Tuning a minibinder against ribosome-binding factor A

The target was ribosome-binding factor A from Sulfurimonas sp., or possibly one domain of it. Its site combined strands carrying Leu, Glu and Tyr side chains with a helical stretch of greasy and charged residues.

Target sequence: MTEAQIKLKRTESVLLELVPKALGQMNDKRLHELDILEVKCSRGKSDAKVYINPHQLKEQEKRDYLKLLRKARPIVETFCLKDQGWYRCPTFTFEFDEQLEKSKNIDDLFSKIAKRNKDEEEA

Starting binder, 86 residues: GEEEEEEEELSESLLRRIVRYAALKLKRLIRKLKEENGKKLSPEELKRKIARLKKEFRPLLREFLKKHGSKYDQSDFFKEFERELQ

Here is the predicted structure of the unmutated complex.
Amino acid sequence: MTEAQIKLKRTESVLLELVPKALGQMNDKRLHELDILEVKCSRGKSDAKVYINPHQLKEQEKRDYLKLLRKARPIVETFCLKDQGWYRCPTFTFEFDEQLEKSKNIDDLFSKIAKRNKDEEEA
Amino acid sequence: GEEEEEEEELSESLLRRIVRYAALKLKRLIRKLKEENGKKLSPEELKRKIARLKKEFRPLLREFLKKHGSKYDQSDFFKEFERELQ
């Protein structure tokens, strides 16, 4: 791993902590419950993609959330700049994670755990 | 008919997102457990219930990573999972 790659991954890790924090401080409670799953920066740190858990949202709900996030974007960028003292912050693009949405296995894992806990309480 | 149970190796990026999702979901489950049982259970009983939940989930996540991420060092994924749970 090159030194530039290490620095990029460090920035991604910092943003993964800061983006949820910034969204959680906003007045709109809908932004508080979004799961930020990954932040992927372009080389040179001009752009950053923010992957969000789609949950069981319908397509119109995803569009509504993206509109909210577009309005929130300058506030999130300013929060990150102030927290880190950076000269500039990447421009954020928010996306729902469609690959995760196609994965059926995670919900199955949690269903198994919920079932097991229920059985032990009644045994 | 279509076969849905194919052995599919997942990308490292997708696996990392799945691990973080699992950790975030487990944290929410623990929070709900505390809210639903905080009045009814002693602090020690609640801690045991939370510990049991974590103990049951970790092997399932491990099996998932072995099946879909056998090319990668799984200890890094578990370190990220545990860090997020804290």

All structures and binding changes here were computed, not measured. Each trial made swaps in the best binder so far, called the reference, and was compared with it.

1. What R17Q/L53F did to predicted binding was weaken it greatly. No reliable bound structure emerged. Arg17, in the binder's first helix, had formed salt bridges with target Glu38 and Asp97, which neutral glutamine cannot do. Binder Leu53 had only grazed the target, but its swap may have contributed.

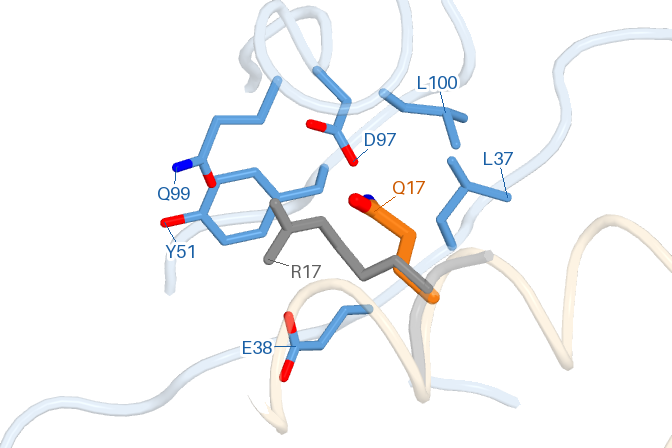
R17Q laid onto the earlier pose near target Glu38 and Asp97, with the old side chain gray, the new one orange and target residues blue. Throughout, dashed lines are the polar contacts of just the one model drawn; some don't hold up in repeat predictions, and the text doesn't count them.

2. R17Y/R20D/E56D was worth a look, because it sharply impaired modelled binding. The complex could not be placed with confidence. Binder Arg20 had lain against target Leu16, Ile36 and Leu37. Removing both arginines and adding an aspartate plausibly suited this acidic neighborhood poorly.

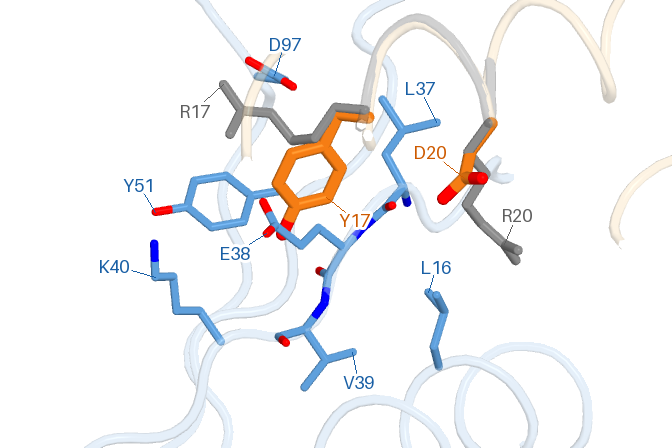
R17Y and R20D laid onto the earlier pose near target Leu16, Leu37, Glu38 and Asp97.

3. With L26I/F57L swapped in, the binder was predicted to bind much like the reference, which stayed. In its second helix, Phe57 had covered target Leu109, Phe110 and Ile113, whereas leucine reached only Ile113. The new Ile26 also met that residue, perhaps compensating.

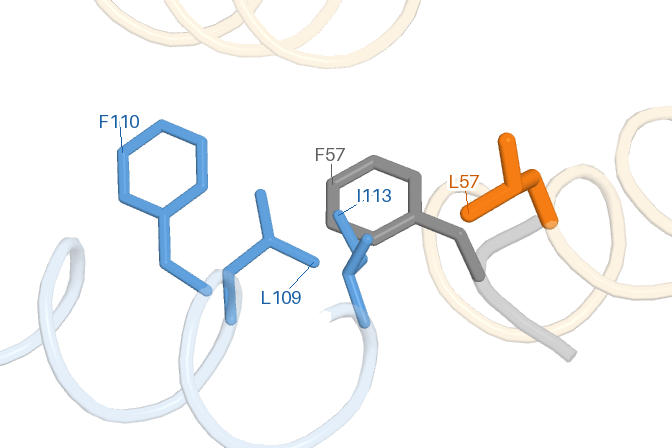
F57L beside target Leu109, Phe110 and Ile113.

4. L10E/L14F/E36R likely favored complex formation, and became the reference. Binder Arg36 gained a salt bridge with target Glu121, where glutamate had made no lasting contact. Phe14 kept leucine's partners, target Gln99 and Leu100, while Glu10 stayed off the interface. Binder Glu9 and Glu56 also paired with target Lys40 and Arg116, so better charge matching may have helped.

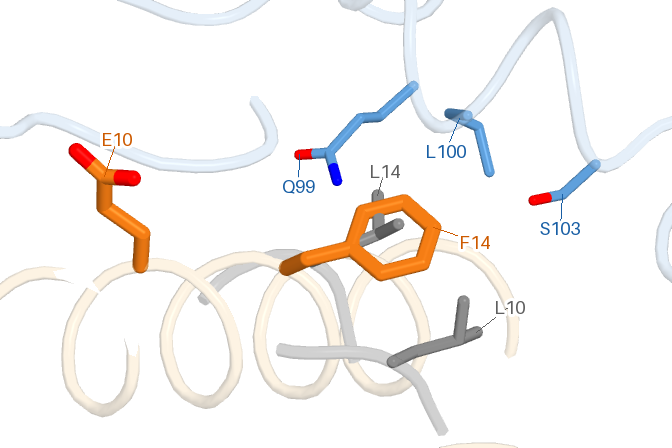
L14F and L10E, with target Gln99, Leu100 and Ser103.

5. What F14M/R52T/E56R/L60F did to computed binding was weaken it severely, leaving no trustworthy pose. Binder Arg52 and Glu56 had paired with target Glu120 and Arg116, and the swaps removed one charge and reversed the other. Changed packing at binder positions 14 and 60 could also have mattered.

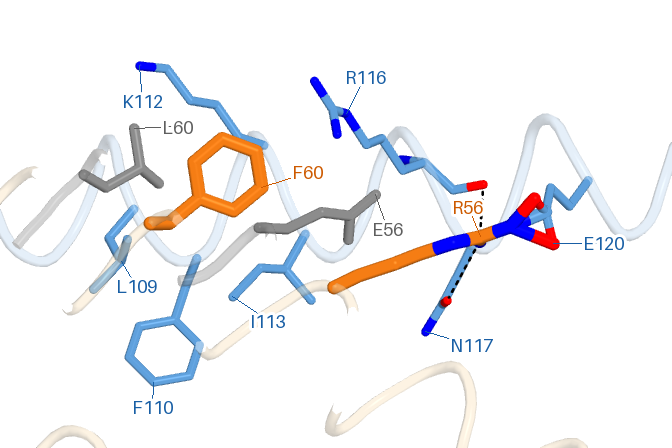
L60F and E56R near target Leu109, Phe110, Ile113 and Arg116.

6. E56S/L60K was worth a look, because it hardly moved predicted binding. Serine gave up the salt bridge to target Arg116, suggesting that this pairing was dispensable. Lysine lost target Phe110 but still lay against Leu109 and Ile113, presumably using its hydrocarbon stem. Neither swap was kept.

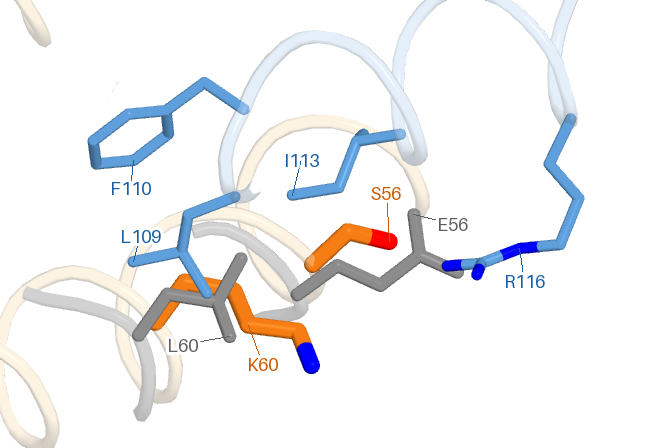
E56S and L60K, with target Leu109, Phe110, Ile113 and Arg116.

7. With Y21F/Y72H swapped in, the binder ended up stronger in the model and became the reference. Phe21 lost tyrosine's hydrogen bond to target Asp107 but kept its packing against Asn53, Leu100, Ile106 and Phe110. The ring apparently mattered more than the hydroxyl. Binder Lys25 gained a hydrogen bond to target Ser111. Binder position 72, in a loop, had no steady contact before or after.

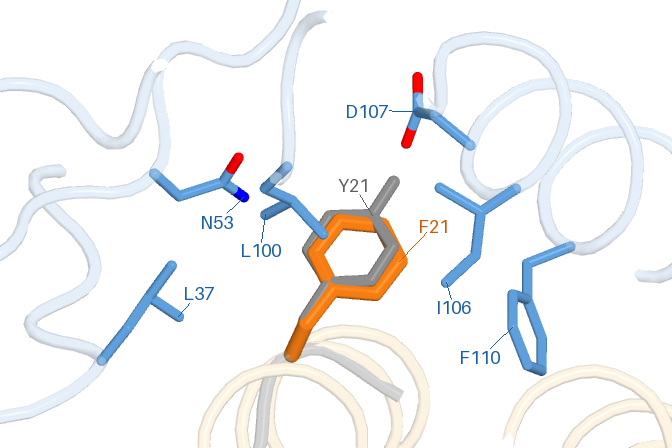
Y21F among target Asn53, Leu100, Ile106, Asp107 and Phe110.

8. E9D/F21H likely disfavored complex formation, and strongly. Histidine hydrogen-bonded to target Asn53 and Asp107 but lost Phe110, and binder Asp9 formed a salt bridge with target Lys40. These polar gains apparently could not replace a greasy ring. Binder Arg16 also lost its pairing with target Glu38.

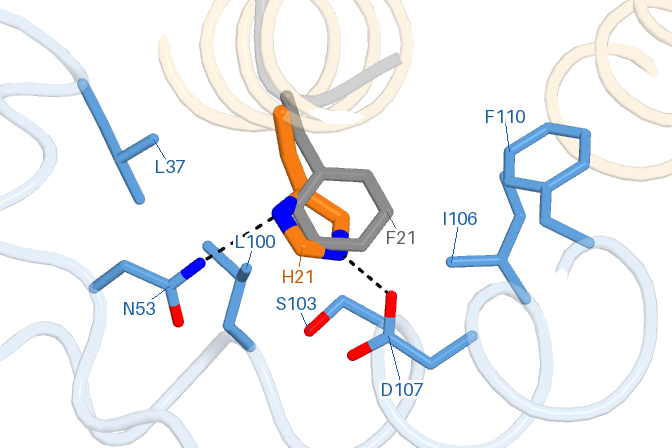
F21H among target Asn53, Leu100, Ile106, Asp107 and Phe110.

9. What R28L/F64R/K67I did to predicted binding was leave it about as it was, so the reference stood. Leu28 dropped the binder's salt bridge with target Asp35, and Ile67 lost a faint touch on target Asn105. Arg64 kept only target Ile106 from phenylalanine's broad footprint. The contacts did not explain why these losses cost so little.

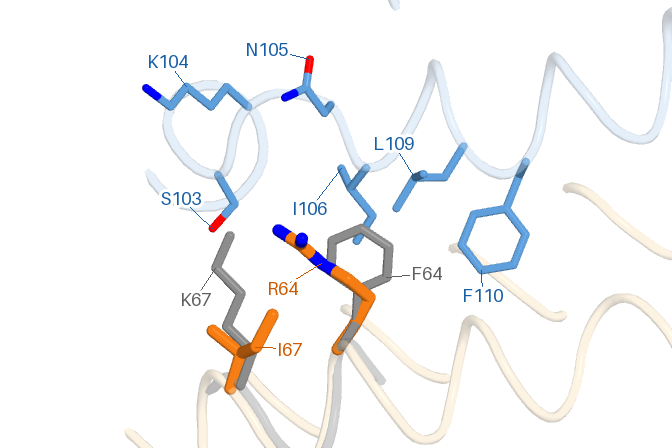
F64R and K67I near target Asn105, Ile106, Leu109 and Phe110.

10. L33M/F64I was worth a look, because it improved modelled binding, giving a new reference. Ile64 let go of target Asn105 but retained Ile106, Leu109 and Phe110, and binder Leu61 now reached Phe110 too. The smaller side chain may have let the helix settle better. Binder Met33, like the leucine before it, only brushed target Asn117 and Glu121.

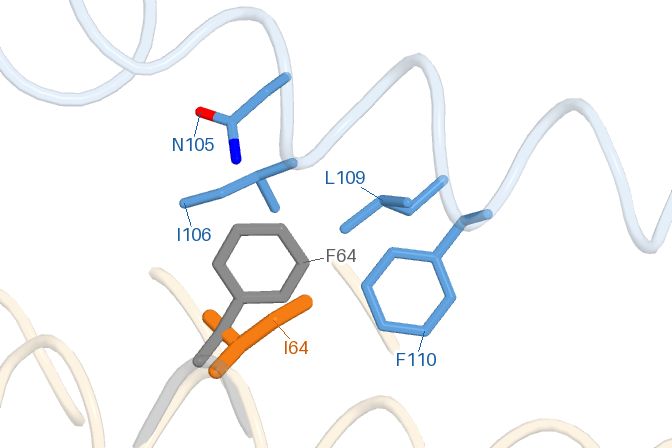
F64I beside target Asn105, Ile106, Leu109 and Phe110.

11. With R17E/E56I swapped in, the binder was predicted to be far weaker, with no dependable pose. Glutamate put a negative charge where Arg17 had bridged target Glu38 and Asp97. Isoleucine could not pair with target Arg116, but that loss had been tolerated in trial 6, making the charge reversal the likelier cause.

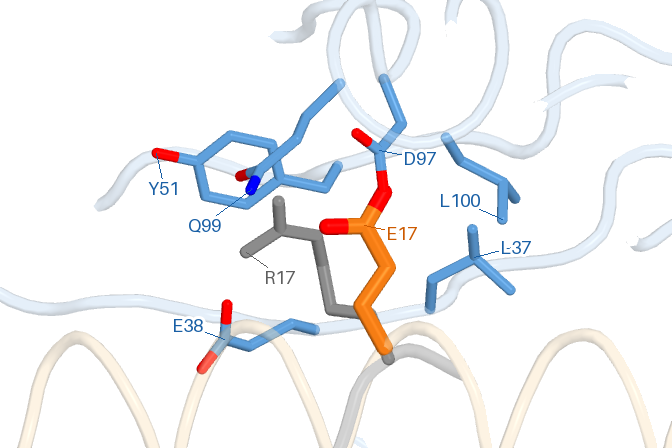
R17E laid onto the earlier pose near target Glu38, Tyr51 and Asp97.

12. P59A/S70A likely favored complex formation, and was carried forward. Neither position held a steady target contact before or after, and binder Ile64 lost target Leu109, so the contacts offered no explanation. Alanine suits a helix better than proline does, and may have steadied the binder's second helix.

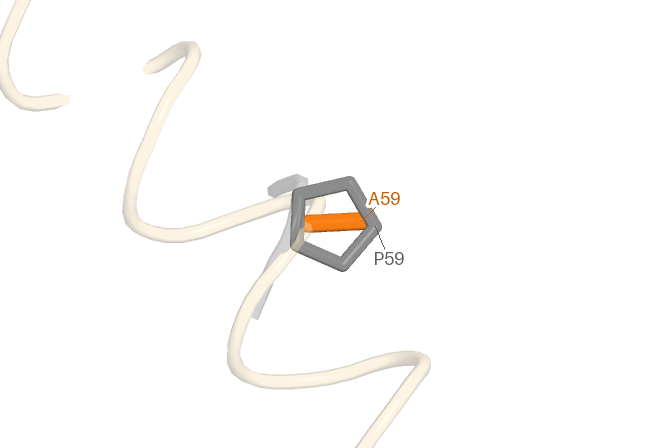
P59A, with no target residue close enough to be drawn.

13. What R36S/F57I/K67N did to computed binding was weaken it greatly. Serine gave up the salt bridge with target Glu121, and binder Asn37 lost its hydrogen bond to the same residue. Ile57 still met target Phe110 and Ile113, while Asn67 lost only a glancing contact. Binder Lys25 also left target Ser111, so the damage may have been spread out.

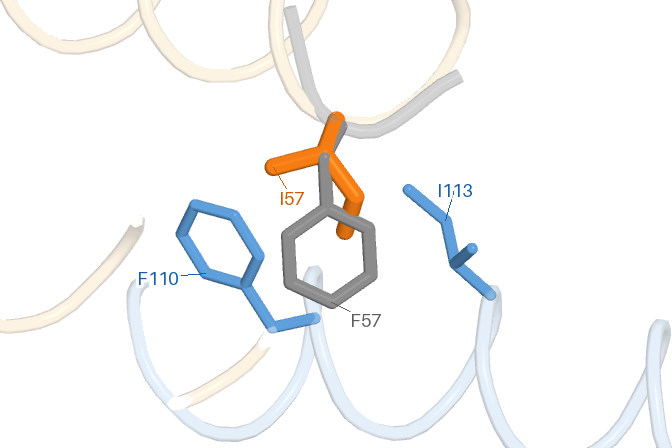
F57I beside target Phe110 and Ile113.

14. R20L/F57V was worth a look, because it badly impaired predicted binding. Leu20 still rested on target Leu16 and Leu37 but lacked arginine's hydrogen bond to the backbone of target Ile36. Val57 kept target Phe110 and lost Ile113, perhaps being too short. Binder Lys25 came away from target Phe110 and Ser111.

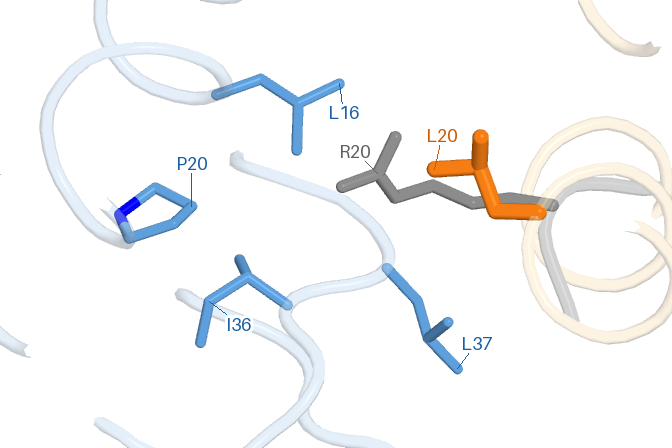
R20L near target Leu16, Pro20, Ile36 and Leu37.

15. With F21A/L53F/E56Q swapped in, the binder ended up much weaker in the model. Alanine merely skimmed the target hollow that Phe21 had filled, probably the main cost. Binder Phe53 kept leucine's contact with target Asn117, and Gln56 added a hydrogen bond there without rescuing the design.

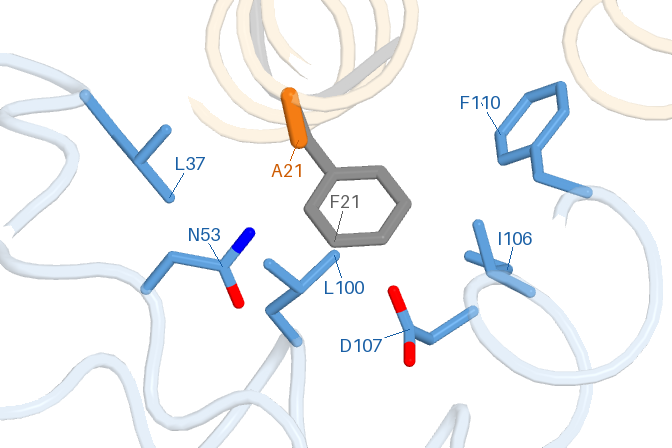
F21A among target Asn53, Leu100, Ile106, Asp107 and Phe110.

16. K25L/F57Y likely disfavored complex formation. Leucine kept lysine's packing on target Phe110 but lost the salt bridge to Asp107 and the hydrogen bond to Ser111. Binder Tyr57 touched the same residues as phenylalanine, which pointed toward the lysine's loss, though the added hydroxyl could not be ruled out.

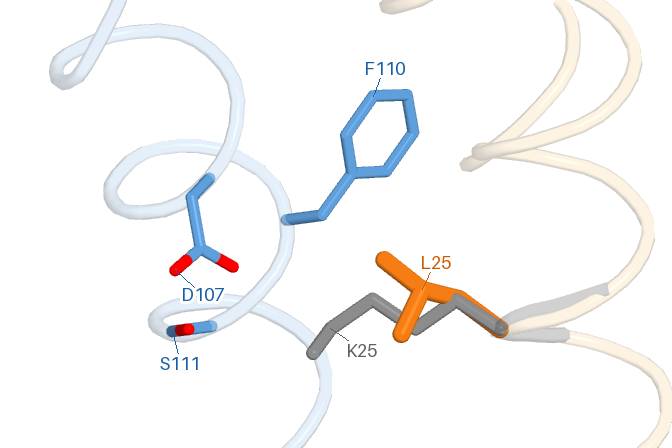
K25L beside target Asp107, Phe110 and Ser111.

17. What R20T/L41M/Q74L/E80R did to predicted binding was strengthen it, and all were kept. Thr20 traded arginine's hydrogen bond to the backbone of target Ile36 for one to Leu37. From the binder's third helix, previously uninvolved Glu80 became an arginine that bonded to the same backbone and paired with target Glu38, which binder Arg17 no longer bridged. Binder Met41 and Leu74 stayed clear of the target. Engaging the exposed strand backbone probably helped, though no swap was tested alone.

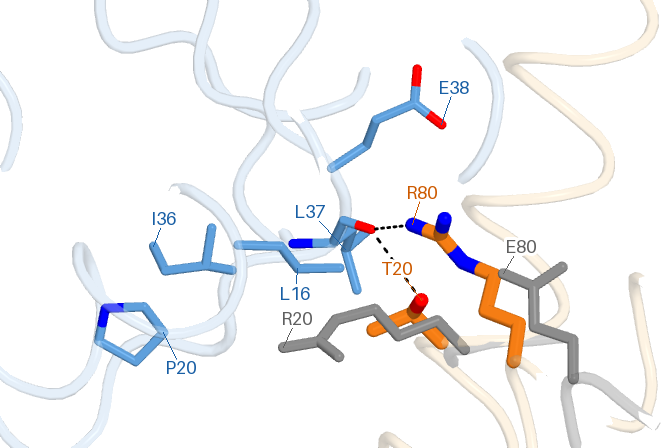
R20T and E80R near target Leu16, Ile36, Leu37 and Glu38.

The design from trial 17 was the best overall, with a confidently modelled interface and far better predicted binding than the start.

Final binder: GEEEEEEEEESESFLRRIVTFAALKLKRLIRKMKERNGKKMSPEELKRKIARLKKEFRALLREILKKHGAKHDLSDFFKRFERELQ

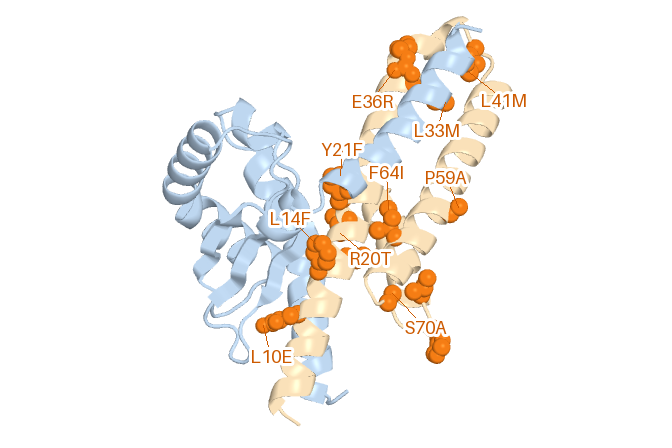
The final complex, with the target pale blue, the binder pale orange and side chains that differ from the start as orange spheres.

The predictions favored a greasy center ringed by matching charges. On the binder, that meant Phe14 against target Leu100, Phe21 against Leu100 and Ile106, and Phe57, Leu60 and Ile64 along the helix bearing target Leu109, Phe110 and Ile113. Around these, binder Arg17 faced target Asp97, Arg80 faced Glu38, Lys25 faced Asp107 and Arg36 faced Glu121. Position 20 did best with a side chain able to hydrogen-bond to the target backbone, and position 59 with alanine in place of proline.

The predictions argued against replacing binder Arg17, putting histidine or alanine at 21, or dropping the positive charge at 25 or 36. Designs with isoleucine, valine or tyrosine at 57 also fell back, while one with leucine held level. Binder positions 28, 56, 60 and 64 each tolerated a change in at least one design. Because swaps always came in groups, these preferences remained inferences.